# Nanobody mutations at the helical face of a LysR-type domain

Target, an HTH LysR-type domain-containing protein from Gammaproteobacteria: MKLQQMRFVVAIADNQLNVSNAAKALYTSQPGVSRQLRLMEEELDLVIYQRKGKQITGITVQGEYVLAGFREILQKVGEIKYITKTMTLQQDKLEPQYAIAV

Starting nanobody: QVQLVESGGGLVQAGGSLRLSCAASGFTYRPFGMRWYRQAPGKEREWVAAIFLILGKTYYADSVKGRFTISRDNAKNTVYLQMNSLKPEDTAVYYCNVETMNYWLRLQDYWGQGTQVTVSA

Structure prediction before any mutation:
């Protein structure tokens, strides 16, 4: 399970359940996003998004749980990046910390 | 859509107090840090205070230490700046700034519209 896969899966929900729009938003291909969604669903042994034919029409009950979990994981990754950025700036600069740091 | 709304500015006598609020909404990811800046007429924007929302740590510019207090209300996604012992030199437009992940999952700053604080002698 990779952070990039989580980003792709979450981006579908953030783009009105449209895989092509999610791919455009991520500067990647629609087949690439679709492949990562399929691999994630296979790894988790569940269906995240409801489909009618090739079109995503909704989020499954288990999909809501998985998406919430992925958002918290990505939230934590962002928090780590922010903390380490802040620590690095404080280490390198004692003044005027605000213009550069926190 | 991301929105930051500052409020609580106004006119106050020197030695008085004001409490500024910054209400944040429309974020997909909870804010990581919130900051107050101010800009007086004819001057560059300057940093005033920051709260590191992840750890709850607060930081202040030397010019406001002991007089200003930044705090948060997690339930309302709101940050406050309590300004005590106000001086005429505190007169400025006060801006809220928030850092979090944007739609592209990258760190990005967001700015409010500002609220005027005027401290008369």
């Amino acid at each position: 399970m990779k952070l990039q896969q989580m980003r792709f899966v979450v981006a579908i929900a953030d783009n009105q359940l449209n895989v092509s729009n999610a791919a455009k938003a991520l500067y990647t291909s629609q087949p690439g996003v679709s492949r990562q969604l399929r691999l994630m669903e296979e790894e988790l042994d569940l269906v995240i998004y409801q489909r009618k034919g090739k079109q995503i029409t909704g989020i499954t009950v288990q999909g809501e749980y998985v998406l919430a979990g992925f958002r918290e994981i990505l939230q934590k990754v962002g928090e780590i990046k922010y903390i380490t950025k802040t620590m690095t700036l404080q280490q390198d600069k004692l003044e005027p910390q605000y213009a550069i740091a926190v | 859509q991301v929105q930051l709304v500052e409020s609580g500015g106004g006119l106050v006598q020197a030695g008085g107090s004001l409490r500024l609020s910054c209400a944040a909404s429309g974020f997909t990811y909870r804010p990581f840090g919130m900051r107050w800046y101010r800009q007086a007429p004819g001057k560059e924007r300057e940093w005033v205070a920051a709260i590191f929302l992840i750890l709850g740590k607060t930081y202040y510019a030397d010019s406001v230490k002991g007089r200003f207090t930044i705090s948060r209300d997690n339930a309302k996604n709101t940050v406050y700046l309590q300004m005590n012992s106000l001086k005429p030199e505190d007169t400025a437009v006060y801006y809220c700034n928030v850092e979090t992940m944007n739609y592209w999952l990258r760190l990005q700053d967001y700015w409010g519209q500002g609220t005027q604080v005027t401290v008369s002698a």

The starting nanobody lies across a target helix bearing E72, L74, Q75, G78, E79 and Y82. CDR1 and CDR2 sit along this helix, while CDR3 also reaches target R7 and Y27. All structures and binding outcomes described here come from computation, and none has been measured.

Numbering runs sequentially along each chain, without an antibody scheme. Mutations are always in the nanobody, and each mutant is compared with the parent sequence, the best design up to that point.

## The CDR3 tip and CDR1

Mutating W to F at position 104 is expected to enhance affinity. The smaller ring rests on target Y27 as the indole did, and nanobody F52 loses contact with target T86. These contacts do not explain the gain. F104 enters the parent sequence.

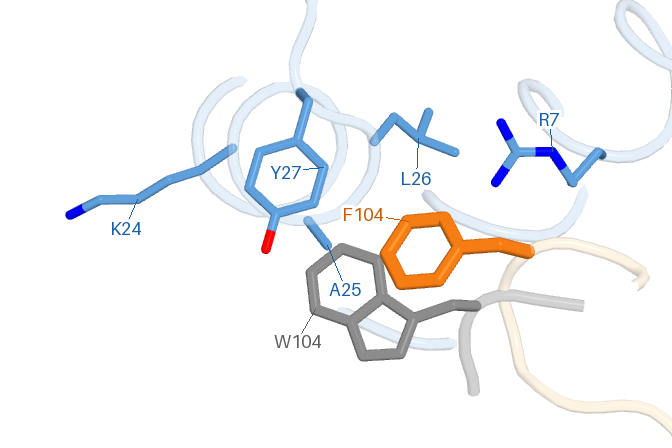
W to F at position 104 near target R7, L26 and Y27, with the old side chain gray, the new one orange and target residues blue. Dashes in these pictures mark polar contacts in a single prediction; a bond that most other predictions lack is treated as absent in the text.

The combination of R to F at position 30, G to T at 33 and R to T at 35 gives a large predicted loss, and the mutant cannot be placed reliably on the target. In the parent, R30 forms a salt bridge with target E72, which phenylalanine cannot do. That may contribute, although the three mutations cannot be separated. The parent is retained.

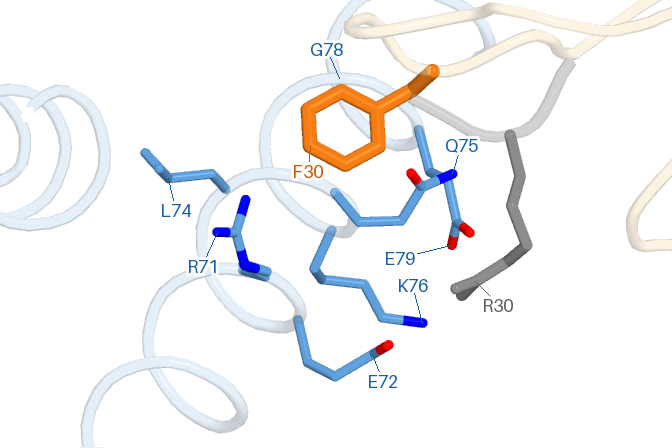
R to F at position 30, overlaid on the parent's pose near target E72, Q75 and E79.

Changing Y to F at position 29, F to L at 32 and I to P at 54 is predicted to be advantageous. F29 keeps target L74 but leaves Q75, L32 covers target G78, E79 and Y82 as the ring did, and P54 keeps target E79 but leaves I83. Elsewhere, nanobody R35 gains a hydrogen bond to target Y82. Compact nonpolar groups may sit more easily against the helix, but no single mutation can be credited. All three are carried forward.

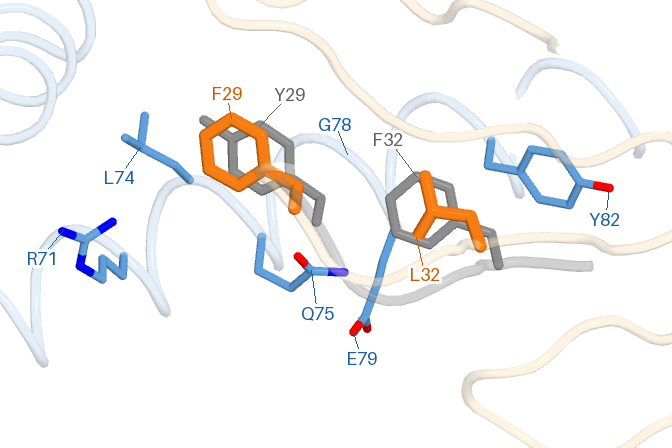
F to L at position 32 and Y to F at 29, beside target L74, Q75, G78 and Y82.

## Contacts around target R7 and L74

With L to I at position 55, N to D at 102 and L to F at 105, the outcome is a predicted gain. Neither 55 nor 102 makes a lasting target contact, before or after. L105 touched target L3 and R7 and hydrogen-bonded through its backbone to K81. In a shifted pose, F105 packs against all of these and adds target L74, V77 and G78. A broad ring plausibly suits this largely nonpolar patch, where glycine leaves room. The mutant becomes the parent.

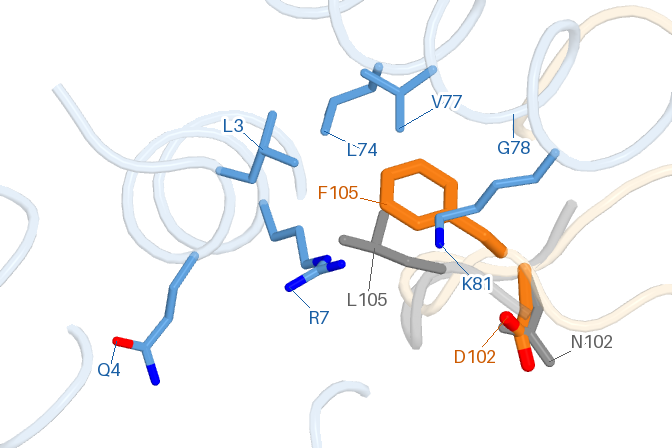
L to F at position 105 and N to D at 102, with target L3, R7, L74, V77, G78 and K81.

Substituting F to Y at position 29, Y to M at 103 and F to M at 104 is expected to reduce affinity sharply. The pose moves and Y29 leaves target L74 and Q75. M103 loses tyrosine's hydrogen bond to target D14 and its packing on L26, while M104 only grazes target R7 and L26 and loses Y27. Flexible chains may be poor replacements for flat rings here. None is kept.

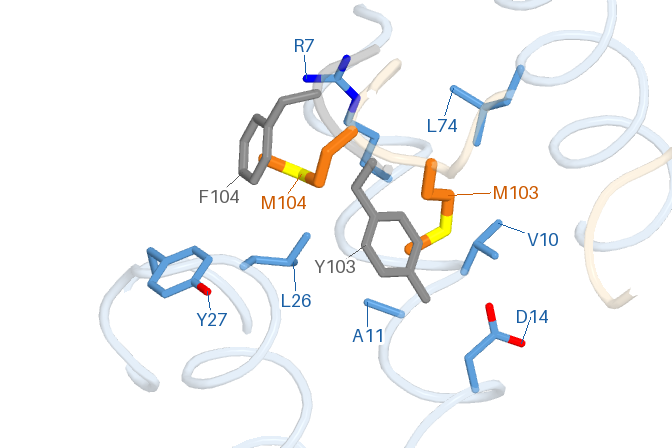
Y to M at position 103 and F to M at 104, near target R7, D14, L26 and Y27.

A mutant with F to Y at position 29, R to K at 30 and G to W at 33 is predicted to be damaging. New hydrogen bonds join Y29 to target D14 and W33 to target Y82. However, K30 lacks the salt bridge to target E72, and in the altered pose nanobody Y103 and E99 lose their own bonds to D14 and Y82. The new bonds thus appear to replace existing ones, and the parent stands.

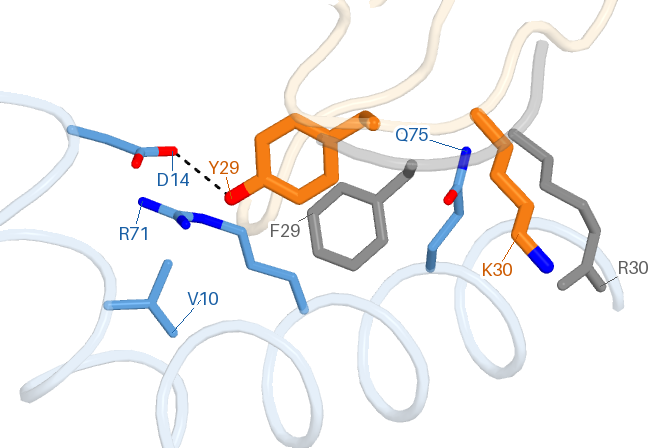
F to Y at position 29 and R to K at 30 near target D14, R71 and Q75, with the parent overlaid on the new pose.

For L to T at position 32, Y to F at 103 and F to Y at 105, the predicted loss is large, and no dependable binding mode emerges. The mutations remove the hydroxyl that bonds to target D14 and add hydroxyls at two packing positions. Any of these could be costly, and all are discarded.

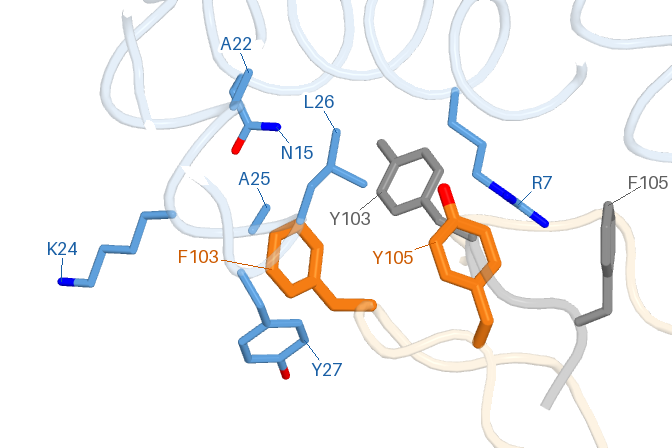
F to Y at position 105 and Y to F at 103, overlaid on the parent's pose near target R7, L26 and Y27.

## The surface around target Y82

F to L at position 52 yields a predicted gain. Leucine keeps the ring's contacts with target Y82 and I83 and adds T86 and L94. Nanobody I55 now reaches target I83, and nanobody Y59 reaches target D92. The smaller side chain probably lets CDR2 settle closer. L52 joins the parent sequence.

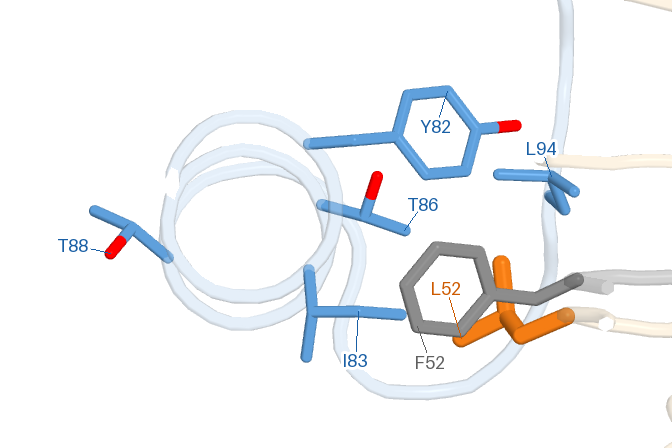
F to L at position 52, among target Y82, I83, T86 and L94.

Mutating L to D at position 32 is expected to reduce affinity greatly, and leaves the pose uncertain. Leucine packs against target E79 and Y82, so aspartate would probably both weaken that packing and put a negative charge beside E79. L32 stays.

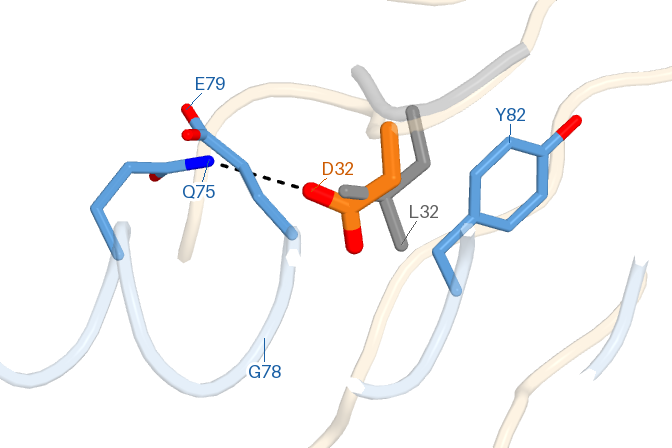
L to D at position 32, beside target G78, E79 and Y82.

Together, E to Q at position 99, Y to F at 103 and L to Y at 107 give a predicted loss. Q99 still hydrogen-bonds to target Y82 but no longer packs against it. F103 adds contacts with target V10 and L74 but loses D14, and Y107 adds a bond to the backbone of target Y82. The extra contacts apparently do not offset those lost, so the parent is unchanged.

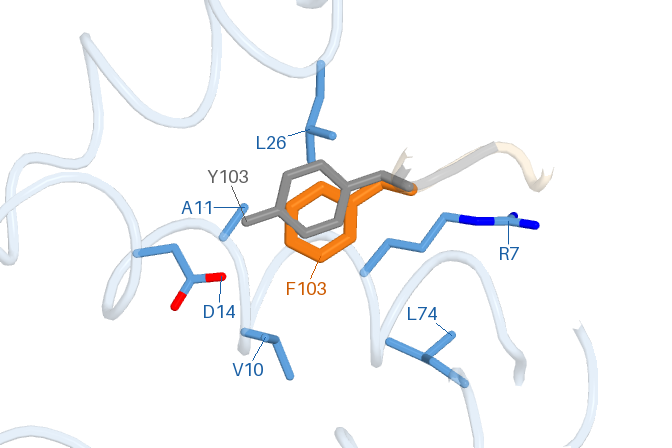
Y to F at position 103, with target R7, V10, A11, D14 and L26.

## CDR3 against the target helices

Returning F to L at position 105 is predicted to be damaging. Leucine touches target L3 and R7 and regains the backbone bond to K81, but gives up L74, V77 and G78 as the pose shifts. This single mutation supports a role for the ring in the earlier three-residue gain. F105 is retained.

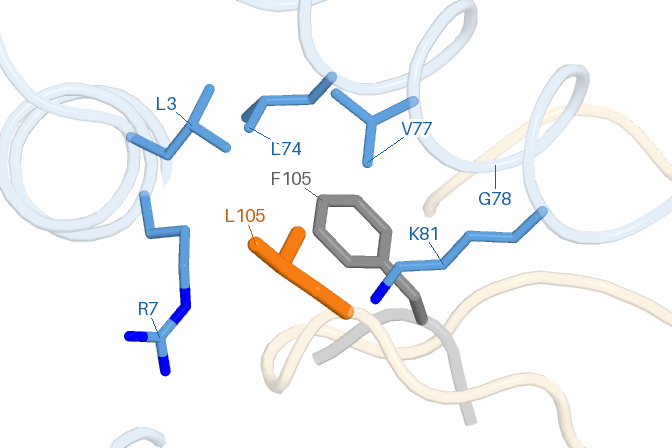
F to L at position 105, near target L3, L74, V77, G78 and K81.

Y to V at position 103 produces a large predicted loss. The backbone hydrogen bond to target R7 survives, but contacts with A11, D14 and L26 disappear, and nanobody F104 loses target Y27. Valine seems too short to span this surface and has no hydroxyl to offer D14. The parent keeps Y103.

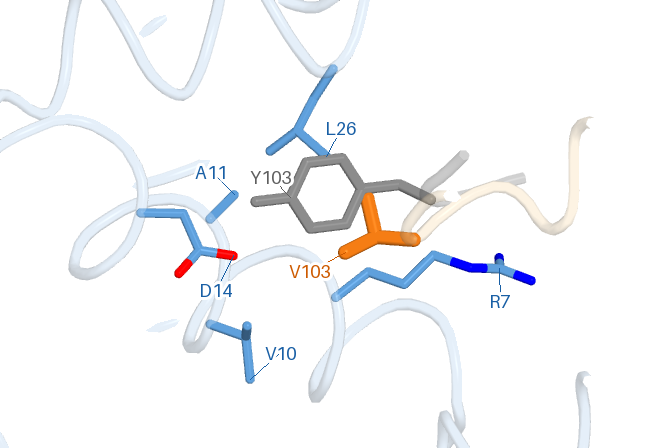
Y to V at position 103, with target R7, A11, D14 and L26.

Combining F to N at position 29, L to I at 52 and Y to D at 103 is expected to reduce affinity severely. The pose changes, N29 loses target L74 and scarcely meets Q75, and I52 retains only target Y82. D103 trades a hydrogen bond to target D14 for a nearby like charge, which is probably repulsive. None of these is adopted.

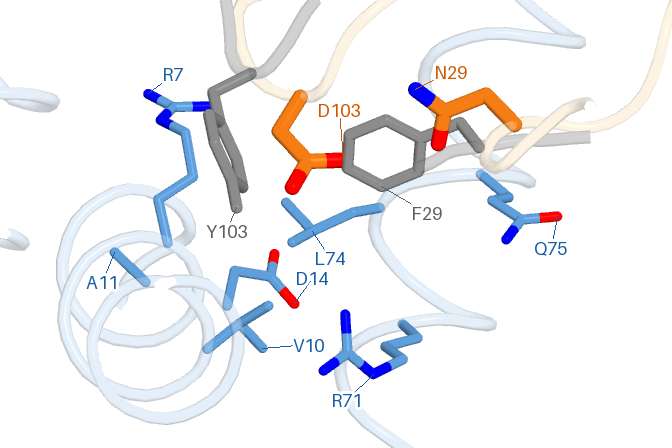
Y to D at position 103 and F to N at 29, near target R7, D14, L74 and Q75.

## CDR1 and CDR2 near target I83 and L94

R to K at position 35 is predicted to be tolerated, with essentially no change. Lysine loses arginine's hydrogen bond to the backbone of target L94. As the pose adjusts, nanobody W47 gains target Y98 and nanobody Y59 leaves target D92. The bond therefore seems dispensable or compensated, and R35 remains in the parent.

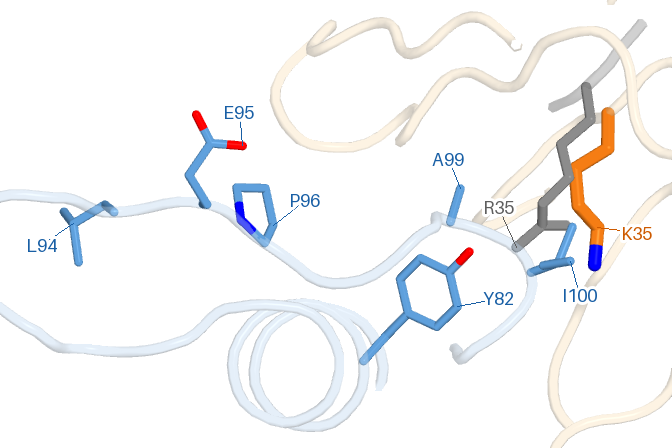
R to K at position 35, near target Y82, L94 and P96.

Changing G to P at position 33 brings a large predicted loss. Proline packs against target Y82, which glycine only brushed, but the pose shifts. Nanobody L52 loses target I83 and T86, and nanobody I55 also loses I83. Added bulk or a constrained backbone may displace CDR2. G33 is kept.

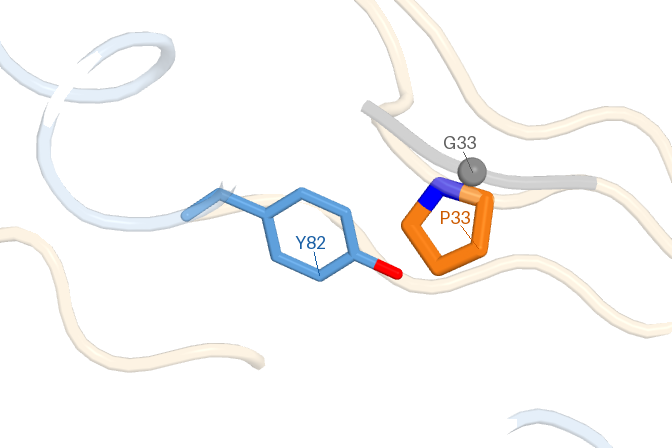
G to P at position 33, beside target Y82.

The mutant with F to Y at position 29, P to V at 54 and G to D at 56 is predicted to be strongly damaging. Y29 loses target L74 and hardly reaches Q75, and in the shifted pose nanobody R30 loses its backbone bond to Q75. V54 touches target E79 and I83 as proline does, while position 56 stays clear of the target. Replacing proline and glycine could alter the shape of CDR2, but the cause is unresolved. The parent is retained.

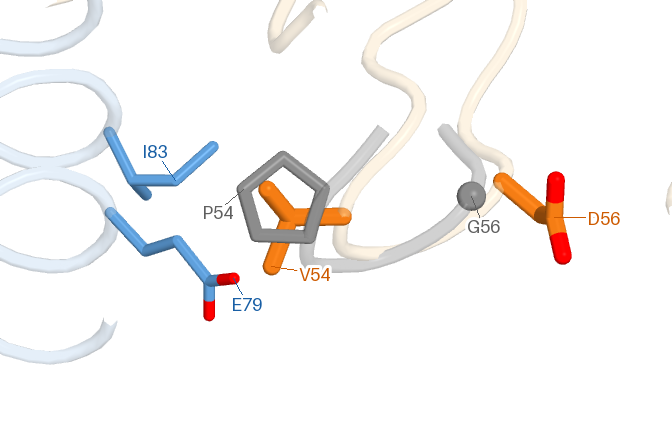
P to V at position 54 and G to D at 56, near target E79 and I83.

## The complete interface

The best design is the parent established by F to L at position 52. It carries F29, L32, L52, P54, I55, D102, F104 and F105, and is expected to bind far better than the starting nanobody, although confidence in its modelled interface is only moderate.

Final nanobody: QVQLVESGGGLVQAGGSLRLSCAASGFTFRPLGMRWYRQAPGKEREWVAAILLPIGKTYYADSVKGRFTISRDNAKNTVYLQMNSLKPEDTAVYYCNVETMDYFFRLQDYWGQGTQVTVSA

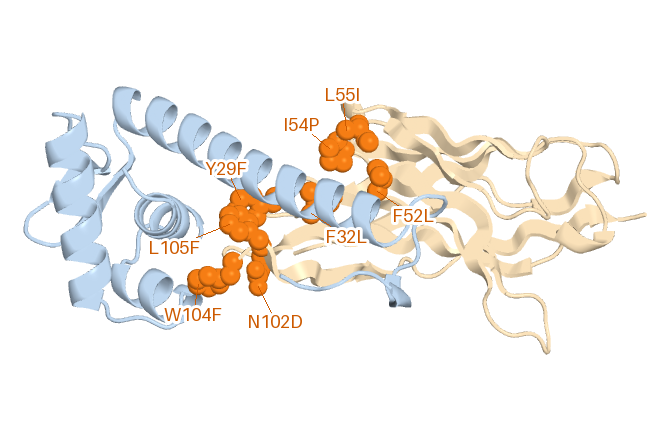
The final complex, with the target pale blue, the nanobody pale orange and side chains that differ from the start as orange spheres.

The predictions favor aromatic residues at the tip of CDR3. Y103 spans target A11 and L26 and hydrogen-bonds to D14, F104 lies against target R7, L26 and Y27, and F105 covers target L3, L74, V77 and G78. Around target Y82 and I83, they favor leucine at 32 and 52, with glycine at 33. F29 on target L74, R30 paired with target E72 and E79, P54 beside target I83 and E99 bonded to target Y82 complete the interface, though these are varied only in combination. Position 35 accepts either R or K.

The predictions argue against acidic side chains facing target E79 or D14, smaller aliphatic residues at 103 or 105, and proline at 33. They also suggest caution with a hydroxyl at 29, and with new contacts that displace existing ones.